An arginine in a surface loop marks this site on PerR, the peroxide-responsive repressor of Staphylococcus aureus. The binder is an antibody Fv that meets this loop and the neighbouring helices. Every structure here, and every gain, loss or tie in binding, is computed rather than measured.

Target sequence: MSVEIESIEHELEESIASLRQAGIRITPQRQAILRYLISSHTHPTADEIYQALSPDFPNISVATIYNNLRVFKDIGIVKELTYGDSSSRFDFNTHNHYHIICEQCGKIVDFQYPQLNEIERLAQHMTDFDVTHHRMEIYGVCKECQDK

Starting binder: VH: DVQLQESGPSLVKPSQTLSLTCSVTGDSITNDDWSWIRKFPGNRLEYMGYVEYDGETYYNPSLKSRISITRDTSKNQYYLDLNSVTTEDTATYYCANADEDYWGQGTLVTVSA VL: DIVLTQSPATLSVTPGNSVSLSCRASQSVSTALHWYQQKSHESPRLLIKFASELDSGIPSRFSGSGSGTDFTLSINSVETEDFGMYFCQQDLFHPLTFGGGTKLEIK

In silico complex, binder last:
Amino acid sequence: MSVEIESIEHELEESIASLRQAGIRITPQRQAILRYLISSHTHPTADEIYQALSPDFPNISVATIYNNLRVFKDIGIVKELTYGDSSSRFDFNTHNHYHIICEQCGKIVDFQYPQLNEIERLAQHMTDFDVTHHRMEIYGVCKECQDK
Amino acid sequence: DVQLQESGPSLVKPSQTLSLTCSVTGDSITNDDWSWIRKFPGNRLEYMGYVEYDGETYYNPSLKSRISITRDTSKNQYYLDLNSVTTEDTATYYCANADEDYWGQGTLVTVSA
Amino acid sequence: DIVLTQSPATLSVTPGNSVSLSCRASQSVSTALHWYQQKSHESPRLLIKFASELDSGIPSRFSGSGSGTDFTLSINSVETEDFGMYFCQQDLFHPLTFGGGTKLEIK
């Protein structure tokens, strides 16, 4: 627990420092959104982020949350996840994870693994497409559902 | 509910330091980032810099060697110091919060011999 | 630095007509582009945040659109209280910058 808390704070400080070094302004609202995303293991919606932050930011709106998330997505530090028919969910974009989805309960777990960028180059070579990106989702049955 | 009020001299001589105070009421200055912005004759706006809620500062590189923004949390005030002014620093100076939805009324500072 | 180029510099309009003001960024600022109105002897007033979100209390005749580098502020059926200066501002990258402004004046 204390090691995990220290790791989250360390990751937040490194991320903020990197963004500031890139010349990006980090407001208190932007920092709070990033902190929530880094510490969250649930891939929240904009509304869930709003509900978590509104006690500390009483003048914030869901629209403002979404607009900051859109900015983060456009500069590449947040990924928008749209799995089928659900509201968009957001994840702090690290180069070192993918997602595993439980086929039975829908639980989403991070899979820490380096981005497989070579598949994009191979796909471009094999198809003559100008490949821009890829997305990978891994499906299975979570531990809880296995024990049933 | 949040109000900002600039105060300081309206006339400063060249080569001197321009010093302004922003008094904030209705919220603690530790709850937001606080900016200085100026408007030149001719209606050009310049973002000068800001102090973050935790005391860190950011300055426009065009002013970096001349600007200092500080705060006094016990007085709920923050300050602008602009060194070595010239007539080109004549402007209306505004204080504002991070989202720029709260602005002071502005104070005209003339730099003249 | 990100340069915000506003056009036209001056826009003359008869009240009741509609206008569009342009702001072009020298590089993408995503939707982190905000619009301010400043009337004579007043402080700037935030109109639109994040390119298209009307600030609280702003009349619905104001609207904004755009993302990336090209942004537009539109005023449907200009009223006499709308005359003044309009500025765009980006707050994504340091240094934060304003456009040169568009003066909206009565024709």
């Amino acid at each position: 627990m204390s090691v995990e808390i220290e790791s989250i704070e360390h990751e937040l400080e490194e991320s903020i420092a990197s963004l500031r070094q890139a010349g990006i302004r980090i407001t208190p609202q932007r920092q709070a959104i990033l902190r929530y995303l880094i510490s969250s293991h649930t891939h929240p919606t904009a509304d869930e982020i709003y509900q978590a932050l509104s006690p500390d930011f009483p003048n914030i709106s869901v629209a403002t949350i979404y607009n900051n998330l859109r900015v983060f997505k456009d500069i590449g530090i947040v990924k928008e996840l749209t799995y089928g028919d659900s509201s968009s969910r957001f994840d702090f974009n690290t180069h070192n994870h993918y997602h595993i989805i439980c086929e039975q309960c829908g639980k989403i777990v991070d899979f820490q693994y380096p981005q497989l960028n070579e598949i994009e180059r191979l796909a471009q070579h094999m198809t003559d497409f100008d490949v821009t990106h890829h997305r990978m989702e891994i499906y299975g049955v979570c531990k809880e559902c296995q024990d049933k | 509910d949040v109000q900002l009020q600039e105060s300081g001299p309206s006339l400063v001589k060249p080569s001197q330091t321009l010093s302004l105070t922003c008094s904030v009421t209705g919220d603690s200055i530790t709850n937001d980032d606080w900016s200085w912005i100026r408007k030149f004759p001719g209606n050009r706006l310049e973002y000068m810099g800001y102090v973050e809620y935790d005391g860190e500062t950011y300055y426009n590189p065009s002013l970096k060697s001349r600007i200092s923004i500080t705060r006094d949390t016990s007085k709920n005030q923050y300050y602008l110091d602009l060194n070595s002014v010239t007539t080109e620093d004549t402007a209306t100076y505004y204080c504002a919060n991070a989202d720029e939805d709260y602005w002071g009324q502005g104070t005209l500072v003339t730099v003249s011999a | 630095d990100i340069v915000l180029t506003q056009s036209p510099a001056t826009l003359s309009v008869t009240p009741g007509n509609s206008v569009s003001l342009s702001c072009r960024a020298s590089q993408s600022v995503s939707t982190a582009l905000h619009w301010y109105q400043q009337k004579s002897h007043e402080s700037p007033r935030l109109l639109i945040k994040f390119a298209s979100e009307l600030d609280s209390g702003i009349p619905s005749r104001f609207s904004g659109s755009g993302s990336g580098t090209d942004f537009t502020l539109s005023i449907n059926s200009v009223e006499t209280e709308d005359f003044g200066m309009y500025f765009c501002q980006q707050d994504l990258f340091h240094p934060l910058t304003f456009g040169g402004g568009t003066k909206l004046e009565i024709k």

Numbering runs sequentially along each chain, not by an antibody scheme. Binder residues are labelled heavy-chain or light-chain, and unlabelled residues are the target's. The loop arginine is Arg25. Each design is built on the current lead, initially the starting binder, and compared with it.

Together, light-chain Ser30Gly, Phe93Met and Leu96Ile are predicted to be unfavorable for binding. In CDR-L1, glycine gives up serine's hydrogen bond to Asp74 and its packing on Val71. In CDR-L3, methionine keeps the Ile24 contact and adds Gly23, while isoleucine still meets Arg25. The missing hydroxyl is a plausible cause, but no mutation is isolated.

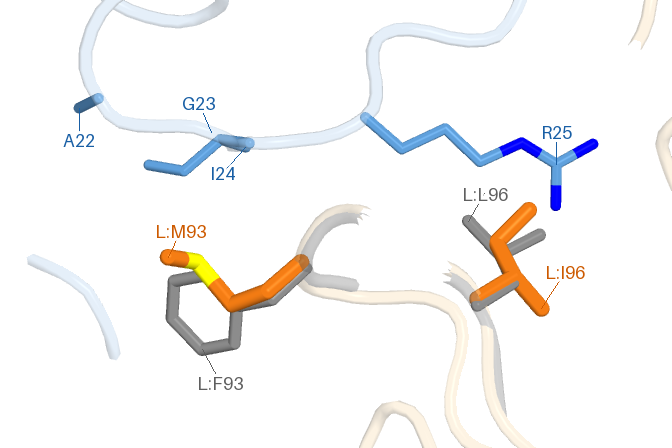
Light-chain Phe93Met and Leu96Ile near Gly23, Ile24 and Arg25, with old side chains gray, new ones orange and target residues blue. The close-ups each come from a single predicted structure, whose polar contacts are dashed; the discussion ignores those that don't recur across predictions.

Light-chain Asp91Tyr likely makes a far poorer binder than the current lead. This CDR-L3 aspartate forms salt bridges with both Arg25 and Arg30, plus a backbone hydrogen bond to Arg30. Tyrosine only grazes Arg30, suggesting that a bulky neutral ring cannot replace the charge.

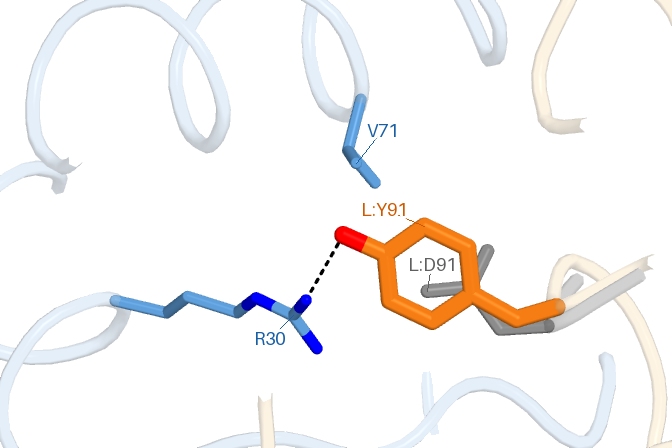
Light-chain Asp91Tyr near Arg30 and Val71, with the old binder laid onto the new pose.

Our model estimates that light-chain Leu92Thr diminishes binding. The backbone hydrogen bond to Arg25 survives, but leucine's packing on Val71 and Ile75 goes. Threonine is probably too short and polar for that hydrophobic patch.

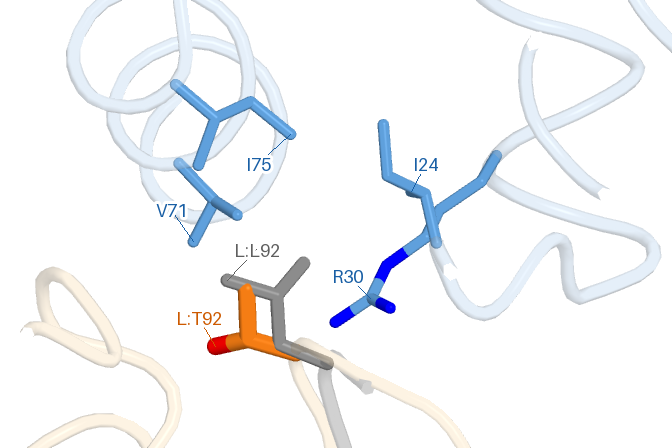
Light-chain Leu92Thr beside Ile24, Val71 and Ile75.

With heavy-chain Glu52Asp, predicted binding improves, and this design becomes the current lead. Either acid at this CDR-H2 position pairs with Arg20, so the differences lie elsewhere. Arg25 gains salt bridges from heavy-chain Asp33 and Asp99 and packing from heavy-chain Tyr50, although it loses a backbone hydrogen bond from heavy-chain Ala98. The shorter acid may let the heavy chain settle more favorably.

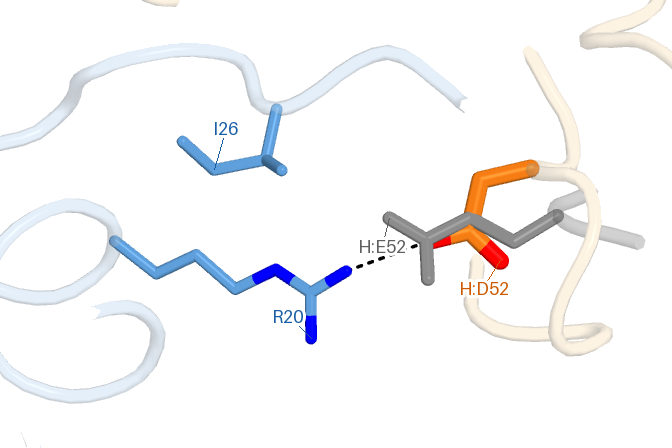
Heavy-chain Glu52Asp near Arg20 and Ile26.

The computed effect of light-chain Phe93His is neutral, so the lead stands. Phenylalanine packs on Ile24, whereas histidine only brushes Gly23 and Ile24, and heavy-chain Asp99 loses its bridge to Arg25. Neither lost contact seems decisive.

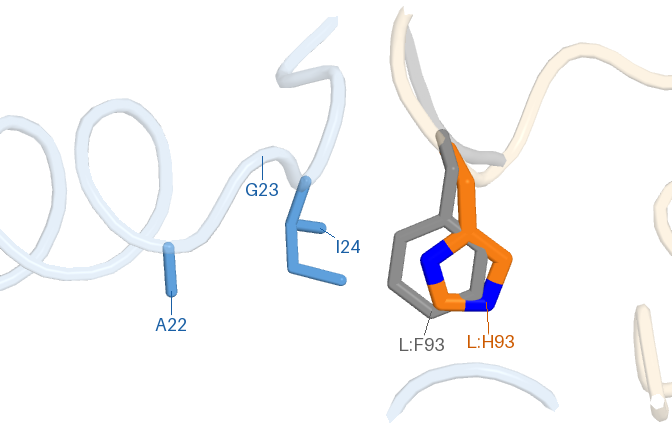
Light-chain Phe93His beside Gly23 and Ile24.

Light-chain Phe50Tyr is predicted to be favorable for binding and is carried forward. The CDR-L2 ring still packs on Asn67 and Asn68, and tyrosine adds hydrogen bonds to Arg30 and Asn68. Nearby, a hydrogen bond to Asn67 from light-chain Glu53 gives way to one from light-chain Thr31 to that residue's backbone. The added hydroxyl appears to suit these polar surroundings.

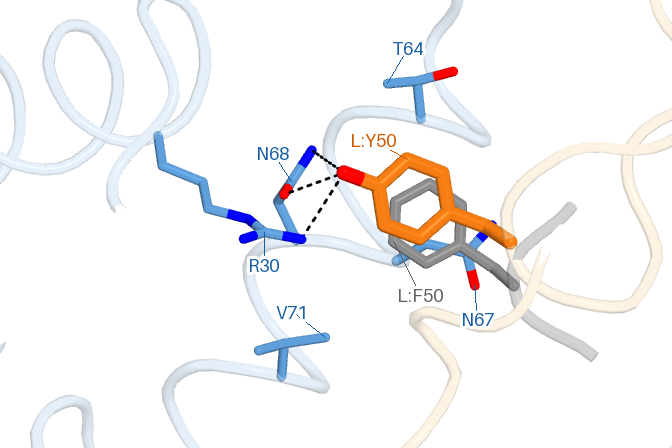
Light-chain Phe50Tyr among Arg30, Asn67 and Asn68.

Heavy-chain Tyr58His and Ala98Gly with light-chain Leu92Phe likely give a poorer binder than the current lead. Histidine packs on Arg20 but loses tyrosine's hydrogen bond to it. Glycine gains a backbone hydrogen bond to Arg25, while heavy-chain Asp99 loses its salt bridge there. Phenylalanine extends leucine's Val71 packing to Ile24 and Ile75. Broader packing does not rescue the combination, and the blame cannot be assigned.

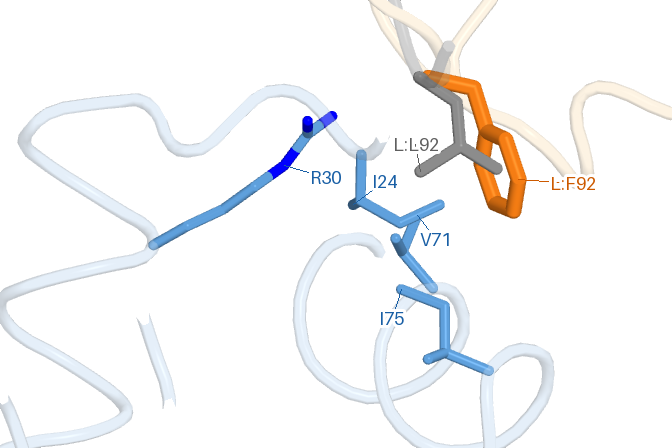
Light-chain Leu92Phe near Ile24, Val71 and Ile75.

Our model estimates that heavy-chain Tyr50Asp does not change binding, and it is not kept. Tyrosine packs on Arg25, but aspartate hardly reaches it, and heavy-chain Asp33 and Asp99 lose their bridges to that arginine. Some packing appears elsewhere, though the contacts do not fully explain the tie.

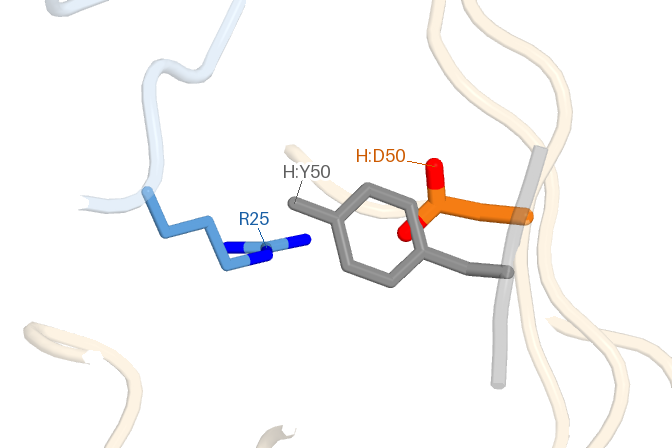
Heavy-chain Tyr50Asp beside Arg25.

With heavy-chain Ala98Leu and light-chain Thr31Ala and Phe93Trp, modelled binding improves, and all three enter the current lead. Leucine, in CDR-H3, makes no steady contact where alanine skimmed Arg25. Light-chain Ala31 gives up threonine's hydrogen bond to the Asn67 backbone and packing on Arg70, while tryptophan keeps the Ile24 contact. Elsewhere, light-chain Glu53 regains its bond to Asn67, light-chain Tyr50 packs on Val71 and heavy-chain Asp33 on Pro28. The benefit may be indirect, and no single mutation can claim it.

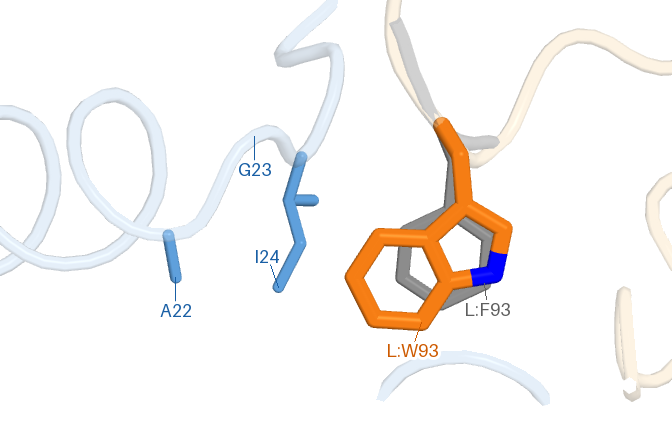
Light-chain Phe93Trp beside Gly23 and Ile24.

The predicted effect of heavy-chain Tyr50Val is neutral, leaving the lead unchanged. Valine has no steady target contact, and heavy-chain Tyr58 loses its hydrogen bond to Arg20. As with aspartate, the ring's packing on Arg25 seems dispensable.

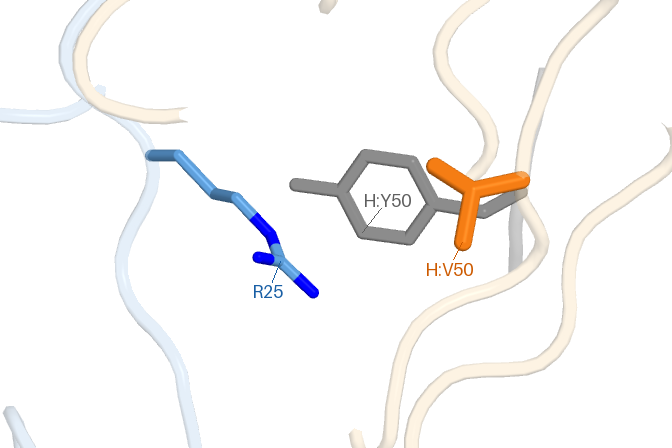
Heavy-chain Tyr50Val near Arg25.

Heavy-chain Asp32Tyr and Tyr50Trp with light-chain Glu53Asp are predicted to be strongly unfavorable. Heavy-chain position 32 loses only a faint touch on Pro28, and tryptophan still packs on Arg25. The clearest change is in CDR-L2, where glutamate hydrogen-bonds to Ser61, Thr64 and Asn67 and packs on Ala63 and Thr64, while aspartate scarcely reaches this surface. Lost length is a likely cause, although the larger rings may contribute.

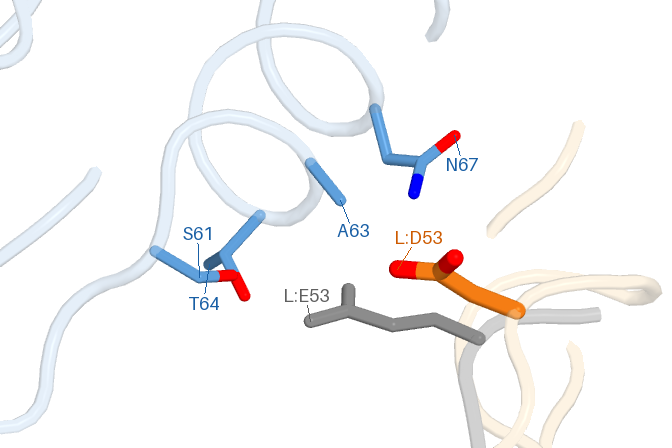
Light-chain Glu53Asp near Ser61, Ala63, Thr64 and Asn67.

Heavy-chain Tyr53Phe is likely on par with the current lead and is not adopted. The hydrogen bond to Arg20 goes, but the ring still packs on Thr27, Pro28 and Gln31 and adds Ile26. The ring appears to matter more than its hydroxyl.

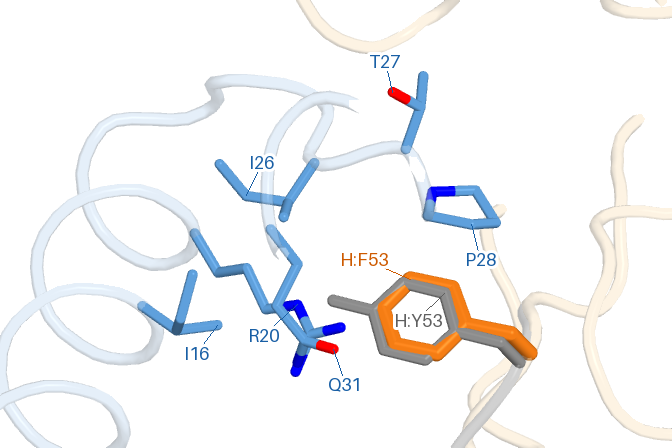
Heavy-chain Tyr53Phe among Arg20, Ile26, Thr27, Pro28 and Gln31.

Our model estimates that heavy-chain Asp33Ser diminishes binding. In CDR-H1, a salt bridge to Arg25 becomes a hydrogen bond, and packing on Pro28 disappears. Charge and packing may both count, since the bridge was lost without penalty in the earlier heavy-chain Tyr50Asp design.

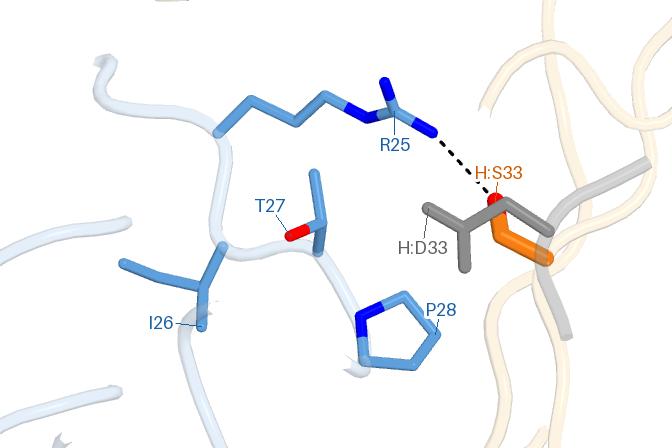
Heavy-chain Asp33Ser near Arg25 and Pro28.

With light-chain Asp91Gly, predicted binding suffers greatly. Glycine removes the carboxylate that bridges Arg25 and Arg30, and the model cannot place the binder reliably, so its new contacts are unknown. With both large and tiny replacements faring badly, the acid itself seems to be what matters.

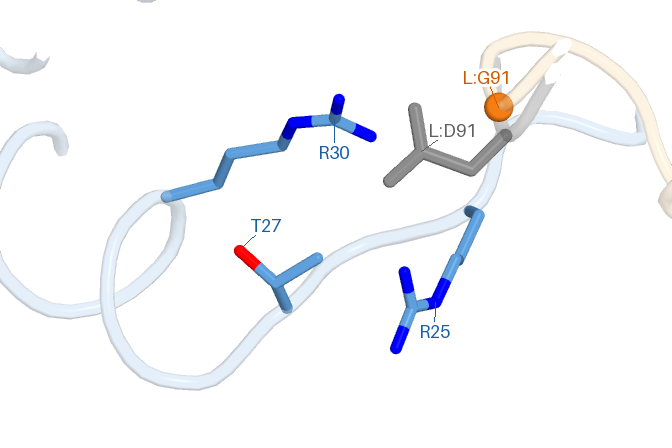
Light-chain Asp91Gly laid onto the earlier design's pose, near Arg25 and Arg30.

The computed effect of light-chain Leu96Tyr is a large reduction in binding. Tyrosine keeps leucine's packing on Arg25 and adds a hydrogen bond, but light-chain Asp91 loses its salt bridge to that arginine, and heavy-chain Tyr53 loses contacts with Arg20 and Pro28. The larger ring probably disturbs a more valuable arrangement.

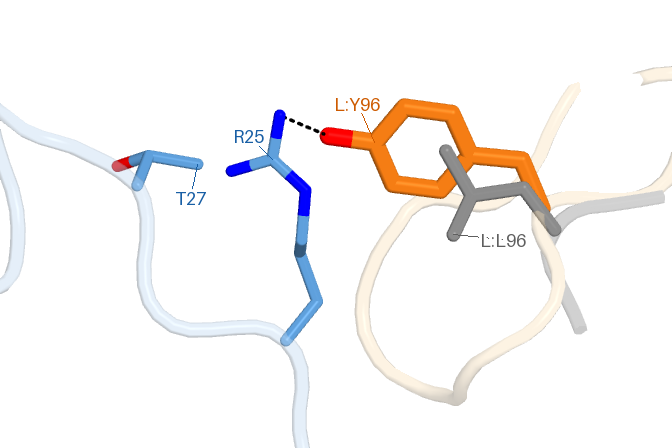
Light-chain Leu96Tyr beside Arg25 and Thr27.

Light-chain Ser30Asn is predicted to be strongly unfavorable. Asparagine loses serine's hydrogen bond to Asp74 and makes only glancing contact with it and Val71. Light-chain Tyr50 and Glu53 also shed packing. Alongside the earlier design containing glycine here, this suggests that serine's size and hydroxyl fit closely.

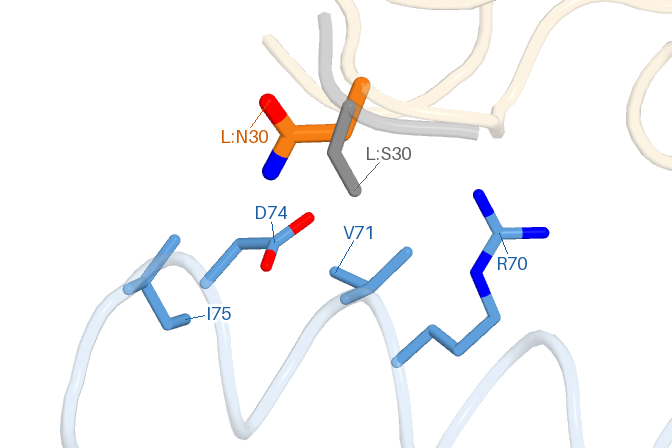
Light-chain Ser30Asn near Val71 and Asp74.

The best design overall carries heavy-chain Glu52Asp and Ala98Leu and light-chain Thr31Ala, Phe50Tyr and Phe93Trp. It is predicted to bind far better than the starting binder, with a confidently modelled interface.

Final binder: VH: DVQLQESGPSLVKPSQTLSLTCSVTGDSITNDDWSWIRKFPGNRLEYMGYVDYDGETYYNPSLKSRISITRDTSKNQYYLDLNSVTTEDTATYYCANLDEDYWGQGTLVTVSA VL: DIVLTQSPATLSVTPGNSVSLSCRASQSVSAALHWYQQKSHESPRLLIKYASELDSGIPSRFSGSGSGTDFTLSINSVETEDFGMYFCQQDLWHPLTFGGGTKLEIK

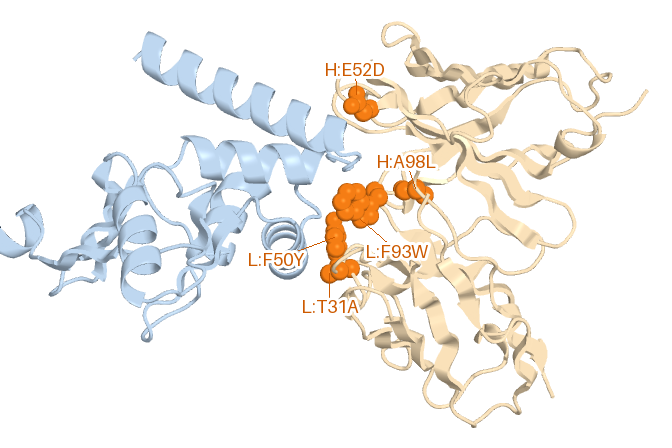
The whole final complex, with the target pale blue, the binder pale orange and side chains that differ from the start as orange spheres.

The predictions favor acids facing the target's arginines: above all light-chain Asp91 for Arg25 and Arg30, then heavy-chain Asp33 for Arg25 and the shorter heavy-chain Asp52 for Arg20. On the helices, they favor a small hydroxyl at light-chain 30 for Asp74, tyrosine at light-chain 50 for Arg30 and Asn68, leucine at light-chain 92 for Val71 and Ile75, and probably a full-length glutamate at light-chain 53. Heavy-chain 53 accepts phenylalanine or tyrosine, light-chain 93 tolerates different rings, and heavy-chain 50 tolerates smaller residues. The predictions argue against removing the acid at light-chain 91 or heavy-chain 33, enlarging the serine at light-chain 30, or crowding Arg25 with a ring at light-chain 96, even one that offers a new hydrogen bond.